Biochemist: The target is the conjugal transfer protein TraK from Aeromonas, possibly just one domain of it.

Its sequence is: MTTKFEQEITAYMSRELESGSLKRADYPAAFLLARTDVMDAMEAGYDLKTIWEFLRETGRIPFRYETFLKYVRKYITERTEGGSTVCSLASK

The starting design, a 93-residue minibinder, is: DDLLRRLVRVHKAFGRALLEADVDPDDPREVRRRFRRIAIKLVSFFMRELERRGESGEEAERIVERFIKAMKRTGKELYEELVERARARRRRS

Folding the sequences together gives this model.
Amino acid sequence: MTTKFEQEITAYMSRELESGSLKRADYPAAFLLARTDVMDAMEAGYDLKTIWEFLRETGRIPFRYETFLKYVRKYITERTEGGSTVCSLASK
Amino acid sequence: DDLLRRLVRVHKAFGRALLEADVDPDDPREVRRRFRRIAIKLVSFFMRELERRGESGEEAERIVERFIKAMKRTGKELYEELVERARARRRRS
């Protein structure tokens, strides 16, 4: 069953597929889709700059390193404030 | 949640349309890139919708993670269907 809401989303997504561009409003979503891989790579010992370079080269994220660090802080470090898997990595 | 299920259906509909309209079956990497782009746009839309409904912070993030997990399953299914259709197309020629 297709509602008006679903029809509106489908039309919006059809236009986004044709354009192919990512907007700044899409940046948090792009990071969250990669977040588990970022966490796994950090646990494996890769530094954040290497992780950022890989994600950018493969087209998974479009943003500069400084922006990447902001998302790591917001979605990984601050999310684990109760768990304290911190973040000496973020200081570099 | 009803919103999560609706968006999963929208994701599947886009995947099927991609398989039928603009897909080069000889370049599955391009298909994966397009599915990734669609997933990003859907997650972005979902996050904005949660904000409009008053959901934010860690609870909203948890709901988004559930949506991402569902979409990753759907993407694998659609990719496998693409490969099968490409093989069938080769048999027809």

Where do they meet?

Structural biologist: On a mostly helical surface. The binder's first helix lies against target Phe5, Ile9 and Met13, its second covers target Leu17, Leu22, Ala29 and Leu33, and its third reaches target Arg35 and Arg79. All structures and outcomes here are predictions, with no affinity measurements behind them.

Biochemist: What happens with binder swaps Arg6 to Gln and Arg37 to Ile?

Structural biologist: Arg6 grazes target Phe5 and Glu6, while Arg37 touches target Leu22 and hydrogen-bonds to the Gly20 backbone. The variant scores above the start and becomes the current lead. Gln6 packs against target Phe5 and Glu6 and hydrogen-bonds to Thr3; Ile37 only brushes target Leu17. The shorter amide may fit better, though neither swap is tested alone.

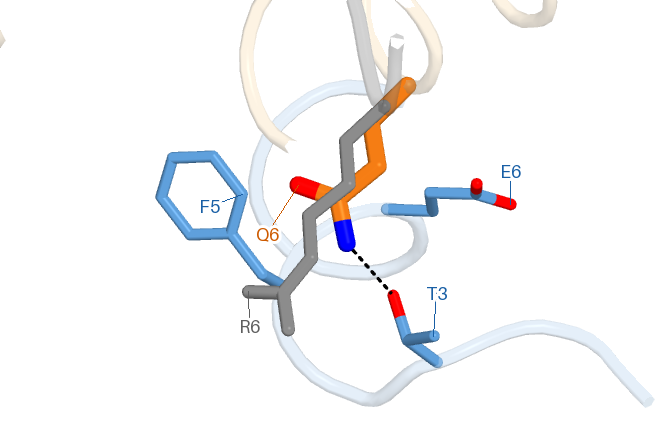
Arg6 to Gln, with the old side chain gray, the new one orange, and target Thr3, Phe5 and Glu6 blue. Here and below, any dashes link polar atoms that lie close in one sampled model; the text counts only contacts that most of the models share.

Biochemist: Building on that, Val10 to His and Ile40 to Met?

Structural biologist: Val10 rests on target Ile9, and Ile40 on target Leu22, Ala30 and Leu33. This scores far below the current lead. Both keep those partners and His10 adds target Glu6, but binder Gln6 loses its hydrogen bond. Bulkier histidine may displace the first helix, or flexible methionine may fit less snugly.

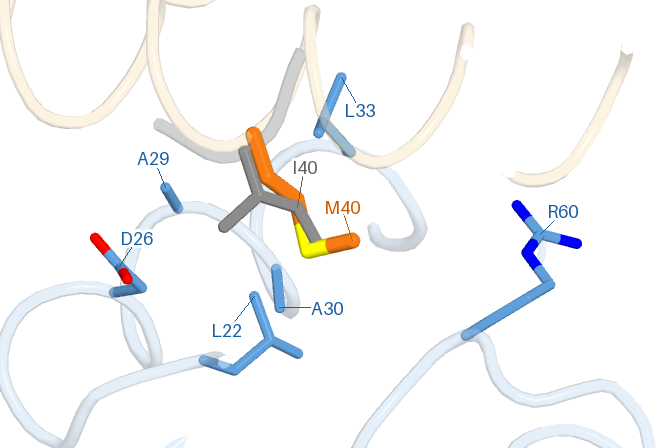
Ile40 to Met among target Leu22, Ala30 and Leu33.

Biochemist: What about Val10 to Ile, Phe14 to Ala and Glu58 to Ser?

Structural biologist: Val10 touches target Ile9, Phe14 covers target Thr10, Met13 and Leu17, and Glu58 pairs with target Arg79. The result scores below the current lead. Ile10 keeps its partner, but Ala14 and Ser58 make no lasting contact, so lost packing or the lost salt bridge could be responsible.

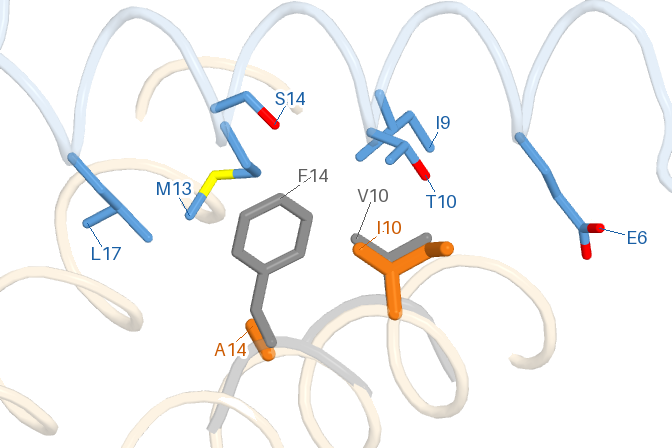
Val10 to Ile and Phe14 to Ala, with target Ile9, Thr10, Met13 and Leu17.

Biochemist: And Val10 to Ala, Ile38 to Ala and Leu82 to Tyr?

Structural biologist: Val10 meets target Ile9, Ile38 meets target Leu17, and Leu82 is off the interface. Together the swaps score below the current lead. Both alanines keep their partners and Tyr82 gains none, while binder Ala39 leaves target Leu33. Smaller side chains probably bury less hydrophobic surface.

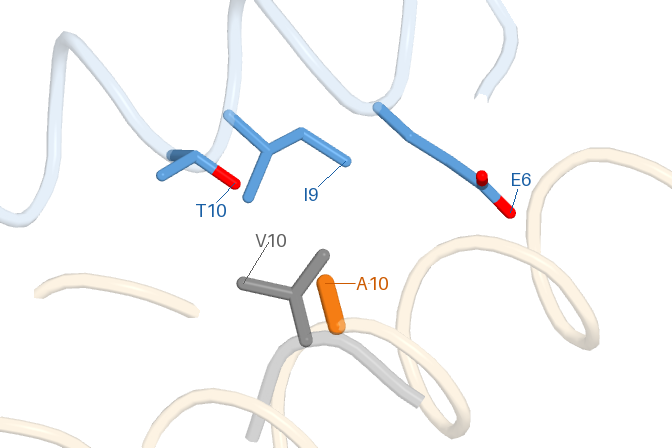
Val10 to Ala beside target Glu6, Ile9 and Thr10.

Biochemist: How do Leu7 to Met and Glu58 to Asp fare?

Structural biologist: Leu7 lies against target Ile9, and Glu58 forms a salt bridge with target Arg79. The variant scores level with the current lead, and a tie isn't carried forward. Both interactions survive, plausibly because each swap preserves the side chain's character.

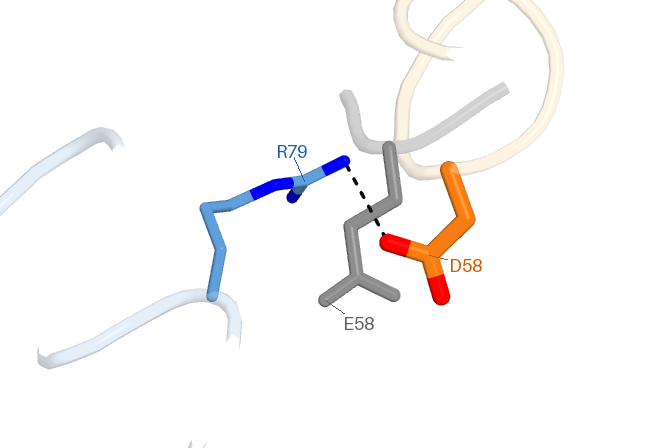
Glu58 to Asp beside target Arg79.

Biochemist: What about Leu42 to Phe, Val43 to Ile and Ala70 to Lys?

Structural biologist: In the second helix, Leu42 touches target Met13, and Val43 target Ala29 and Leu33; Ala70 has no partner. This scores above the current lead and replaces it, carrying all three swaps forward. Phe42 and Ile43 keep the same partners, Lys70 has none, and binder Ile40 adds target Ala29. Larger hydrophobic groups may fill the interface better, but no single swap can be credited.

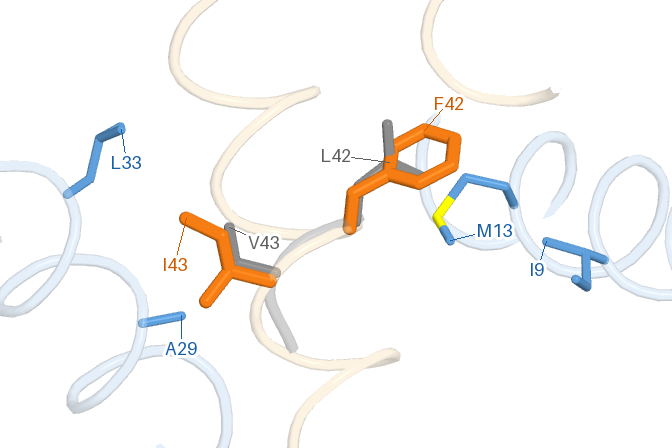
Leu42 to Phe and Val43 to Ile, with target Met13, Ala29 and Leu33.

Biochemist: From there, Phe14 to Val, Leu18 to Ala and Glu84 to Arg?

Structural biologist: Only Phe14 engages the target, across Thr10, Met13, Ser14 and Leu17. The variant scores about the same as the current lead. Val14 merely skims target Thr10 and Leu17, suggesting the ring is dispensable in this combination.

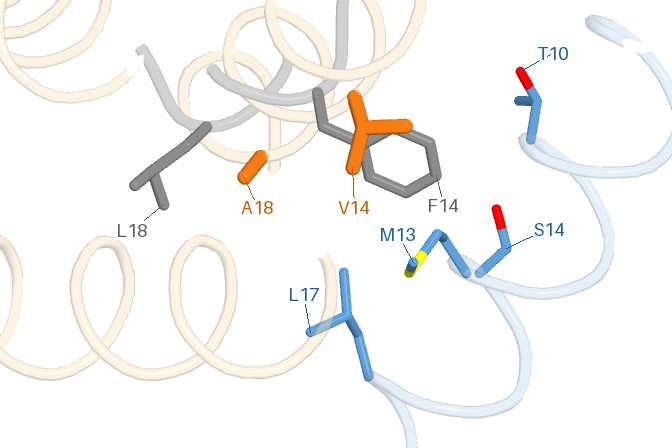
Phe14 to Val and Leu18 to Ala, with target Thr10, Met13, Ser14 and Leu17.

Biochemist: And Ala60 to Ser with Ile63 to Leu?

Structural biologist: Both sit in the third helix without lasting target contact. The pair scores level with the current lead. Neither replacement reaches the target, which may explain the indifference.

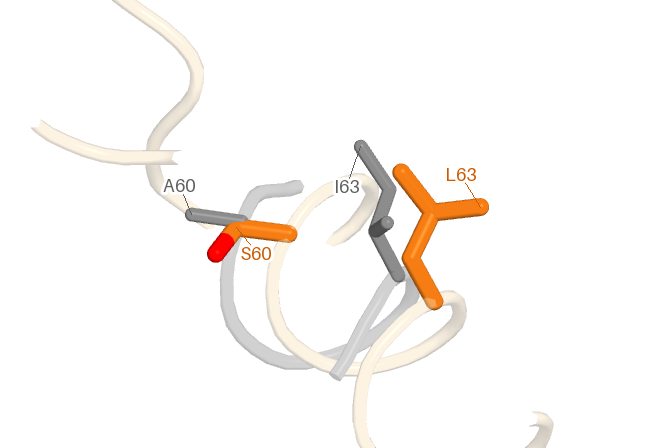
Ala60 to Ser and Ile63 to Leu, with no target residue close enough to draw.

Biochemist: What comes of Val10 to Ala, Ala13 to Val and Ser44 to Ala?

Structural biologist: Val10 now touches target Glu6 and Thr10, Ala13 has no partner, and Ser44 hydrogen-bonds to target Asp26. This one scores below the current lead. Ala10 shifts to target Ile9, Val13 gains nothing, and Ala44 lacks the bonding hydroxyl. That loss may contribute, as may valine's poorer fit to a helix.

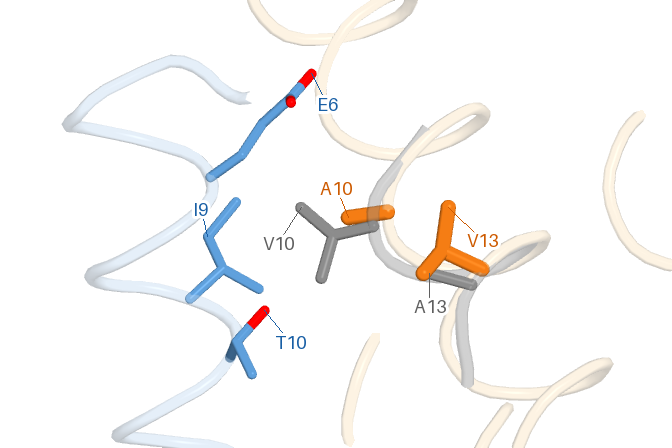
Val10 to Ala and Ala13 to Val, with target Glu6, Ile9 and Thr10.

Biochemist: Suppose Ala13 to Val comes with Phe14 to Val?

Structural biologist: Ala13 is off the interface, beside Phe14 on its broad patch. The pair scores below the current lead. Val13 finds no partner, and Val14 retains only target Thr10. Since Val14 is tolerated in other company, suspicion falls on Val13, or on adjacent valines weakening the helix.

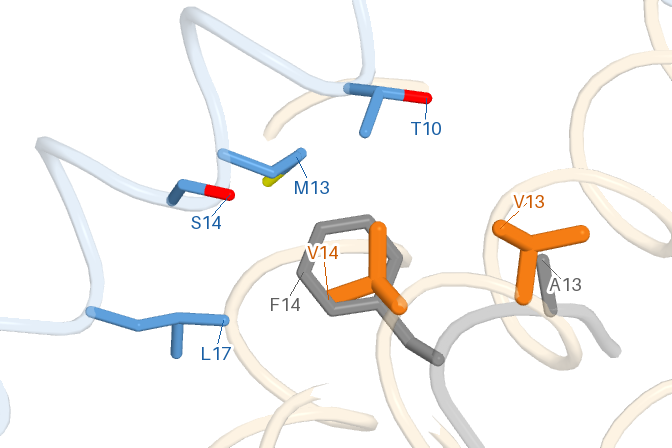
Ala13 to Val and Phe14 to Val, with target Thr10, Met13, Ser14 and Leu17.

Biochemist: How about Leu19 to Val and Arg89 to Tyr?

Structural biologist: Neither holds on to the target. The variant scores on a par with the current lead, probably because both replacements also stay outside the interface.

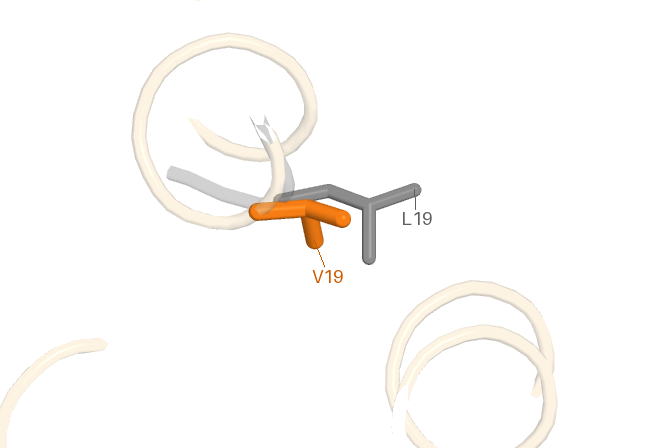
Leu19 to Val, with no target residue near enough to show.

Biochemist: And Gln6 to Asn, Met47 to Phe and Glu65 to Leu?

Structural biologist: Gln6 hydrogen-bonds to target Thr3, Met47 covers target Ala29 and Leu32, and Glu65 pairs with target Arg35. The combination scores far below the current lead. Asn6 keeps only target Phe5, Phe47 only target Leu32, and Leu65 touches the arginine without balancing its charge. Losing both polar interactions probably hurts.

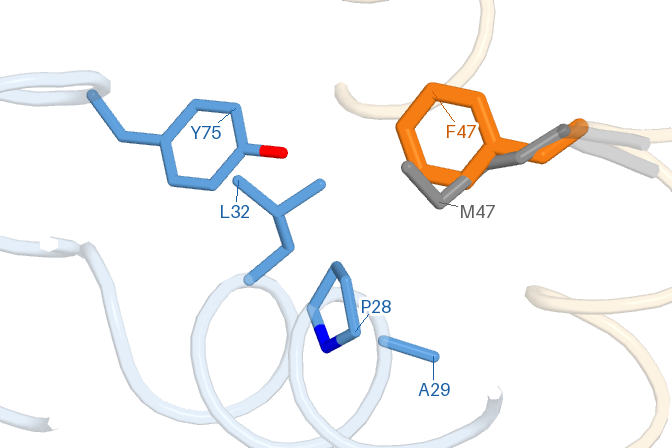
Met47 to Phe near target Pro28, Ala29, Leu32 and Tyr75.

Biochemist: What of Arg36 to Phe, Met47 to Tyr and Glu65 to Tyr?

Structural biologist: Arg36 lies against the like-charged target Arg60, while Met47 and Glu65 hold the partners just described. This scores below the current lead. Phe36 packs against target Leu33 and Arg60, but Tyr47 and Tyr65 only graze target Tyr75 and Thr36, respectively. The lost packing and salt bridge may outweigh any relief from repulsion.

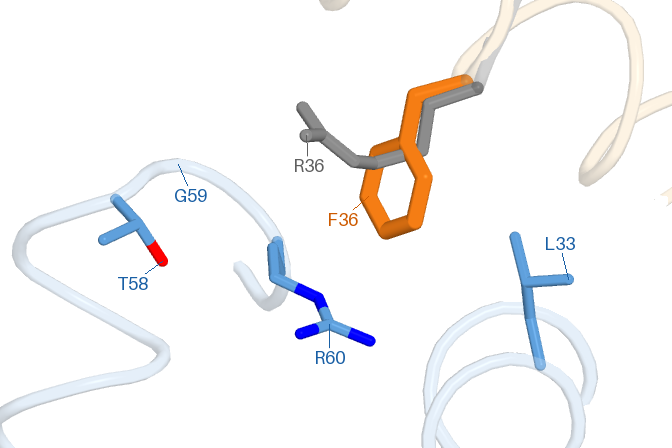
Arg36 to Phe near target Leu33 and Arg60.

Biochemist: What do Asp1 to Met and Glu61 to Pro do?

Structural biologist: Asp1 is free of the target; Glu61 touches target Tyr75 and forms a salt bridge with Arg79. The variant scores even with the current lead. Pro61 keeps only packing against that arginine, so this bridge appears expendable.

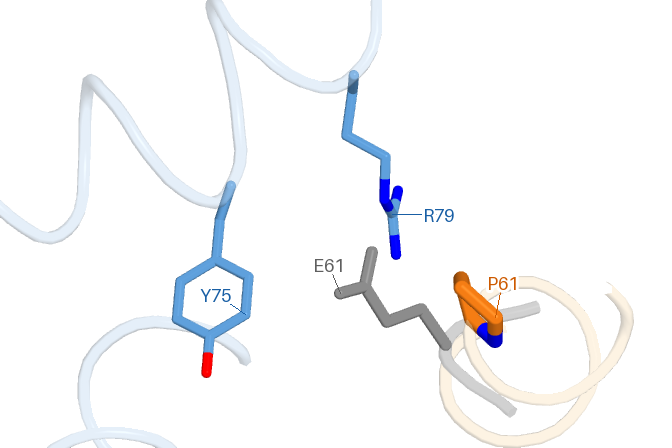
Glu61 to Pro beside target Tyr75 and Arg79.

Biochemist: And Asp1 to Tyr, Gln6 to Arg and Ile40 to Leu?

Structural biologist: Asp1 has no partner, Gln6 engages target Thr3, Phe5 and Glu6, and Ile40 sits among target Leu22, Ala29, Ala30 and Leu33. The result scores far below the current lead. Arg6 retains only target Phe5, Leu40 trades target Leu33 for Asp26, and binder Leu3 and Leu7 lose their packing. Either interface swap could be shifting how the helices sit.

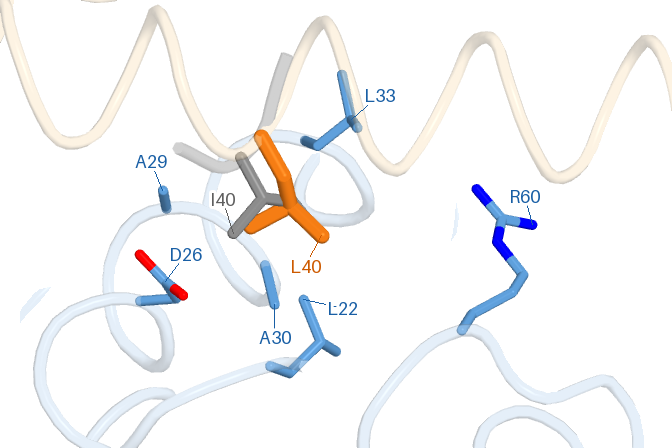
Ile40 to Leu among target Leu22, Asp26, Ala29, Ala30 and Leu33.

Biochemist: How about Asp1 to His, Val10 to Thr and Ser44 to Phe?

Structural biologist: Asp1 is again uninvolved, Val10 meets target Glu6 and Thr10, and Ser44 bonds to target Asp26. This scores level with the current lead. Thr10 moves to target Ile9, and Phe44 lies against target Tyr12 and Ala25. New packing may offset the missing hydrogen bond.

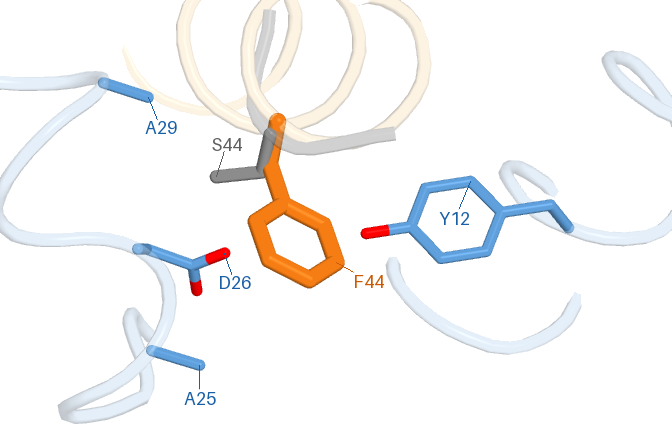
Ser44 to Phe near target Tyr12, Ala25 and Asp26.

Biochemist: What happens with Phe14 to Leu, Phe42 to Gln and Glu49 to Arg?

Structural biologist: Phe14 spans its usual patch, Phe42 rests on target Met13, and Glu49 brushes target Phe5. The variant scores far below the current lead. Leu14 keeps just target Thr10 and Met13, and the others keep their partners. The contacts explain little, though burying polar glutamine against methionine could be costly.

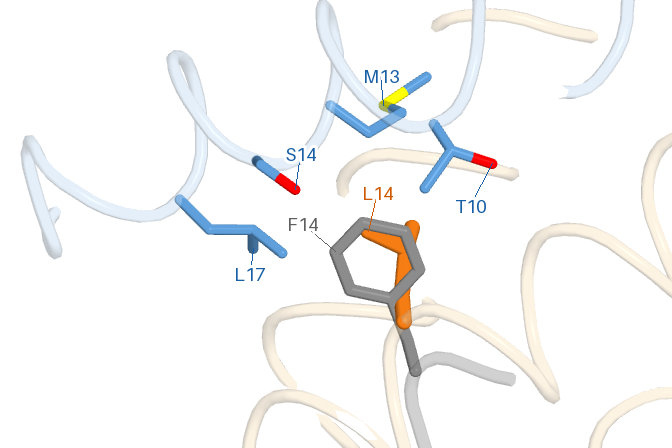
Phe14 to Leu beside target Thr10, Met13, Ser14 and Leu17.

Biochemist: And Lys41 to Arg with Phe42 to Tyr?

Structural biologist: Lys41 bridges target Glu16 and Asp26 and bonds to the Ser21 backbone; Phe42 touches target Met13. The pair scores far below the current lead. Arg41 loses the salt bridge to target Glu16, Tyr42 adds target Ile9, and binder Leu3 and Leu7 lose their packing. The broader charged group or the added hydroxyl may fit poorly here.

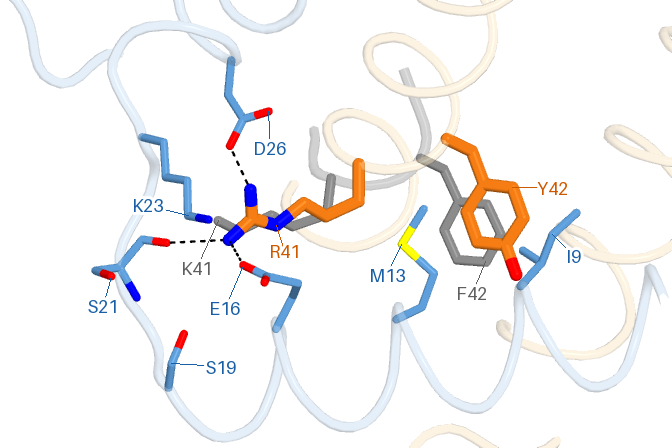
Lys41 to Arg and Phe42 to Tyr, with target Ile9, Met13, Glu16, Ser21 and Asp26.

Biochemist: What about Arg5 to Ala, Val10 to Ala and Phe14 to Val?

Structural biologist: Arg5 has no partner, while Val10 and Phe14 lie along the target helix between Glu6 and Leu17. This scores about the same as the current lead. Ala10 makes only glancing contacts, and Val14 keeps target Thr10. Helix-friendly alanines might compensate, but the contacts don't account for the tie.

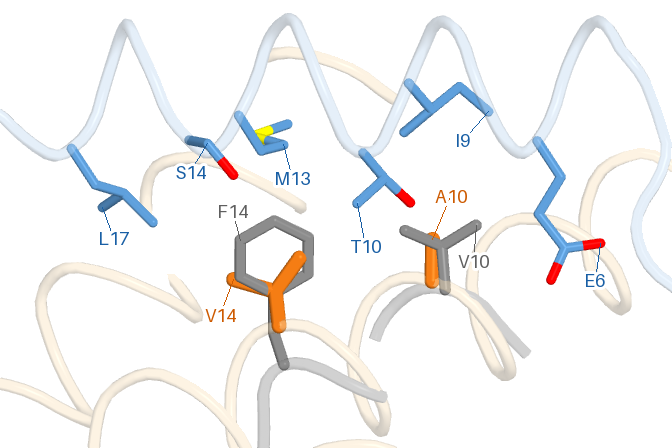
Val10 to Ala and Phe14 to Val, with target Glu6, Ile9, Thr10 and Met13.

Biochemist: Which design is best overall?

Structural biologist: The one combining Arg6 to Gln, Arg37 to Ile, Leu42 to Phe, Val43 to Ile and Ala70 to Lys. It scores far above the start, and its interface is predicted with confidence.

Its sequence is: DDLLRQLVRVHKAFGRALLEADVDPDDPREVRRRFRIIAIKFISFFMRELERRGESGEEAERIVERFIKKMKRTGKELYEELVERARARRRRS

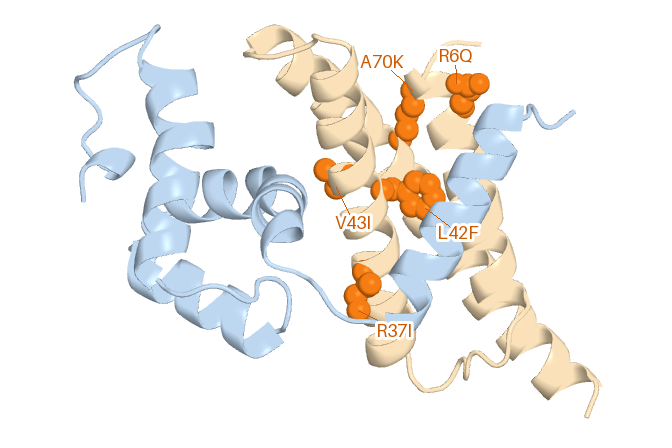
The whole final complex, with the target pale blue, the binder pale orange, and side chains that differ from the start as orange spheres.

Biochemist: So what does this target want from a binder?

Structural biologist: The predictions favor a hydrophobic second helix, with Ile40 among target Leu22, Ala29, Ala30 and Leu33, Phe42 on target Met13, and Ile43 on target Ala29 and Leu33. Met47 extends that surface to target Leu32. Around it they favor matched polar groups: Gln6 for target Thr3, Lys41 between target Glu16 and Asp26, and Glu65 opposite target Arg35.

Binder positions 10, 14, 44 and 61 are more forgiving, depending on the accompanying swaps. Because the swaps come in groups, the cautions are inferences. The predictions disfavor variants that reshape Ile40 or Lys41, add polarity at 42, or put histidine at 10 or valine at 13. The same goes for those that trim Phe14 or Ile38 to alanine, give up Gln6, or combine an aromatic ring at 47 with loss of the acid at 65.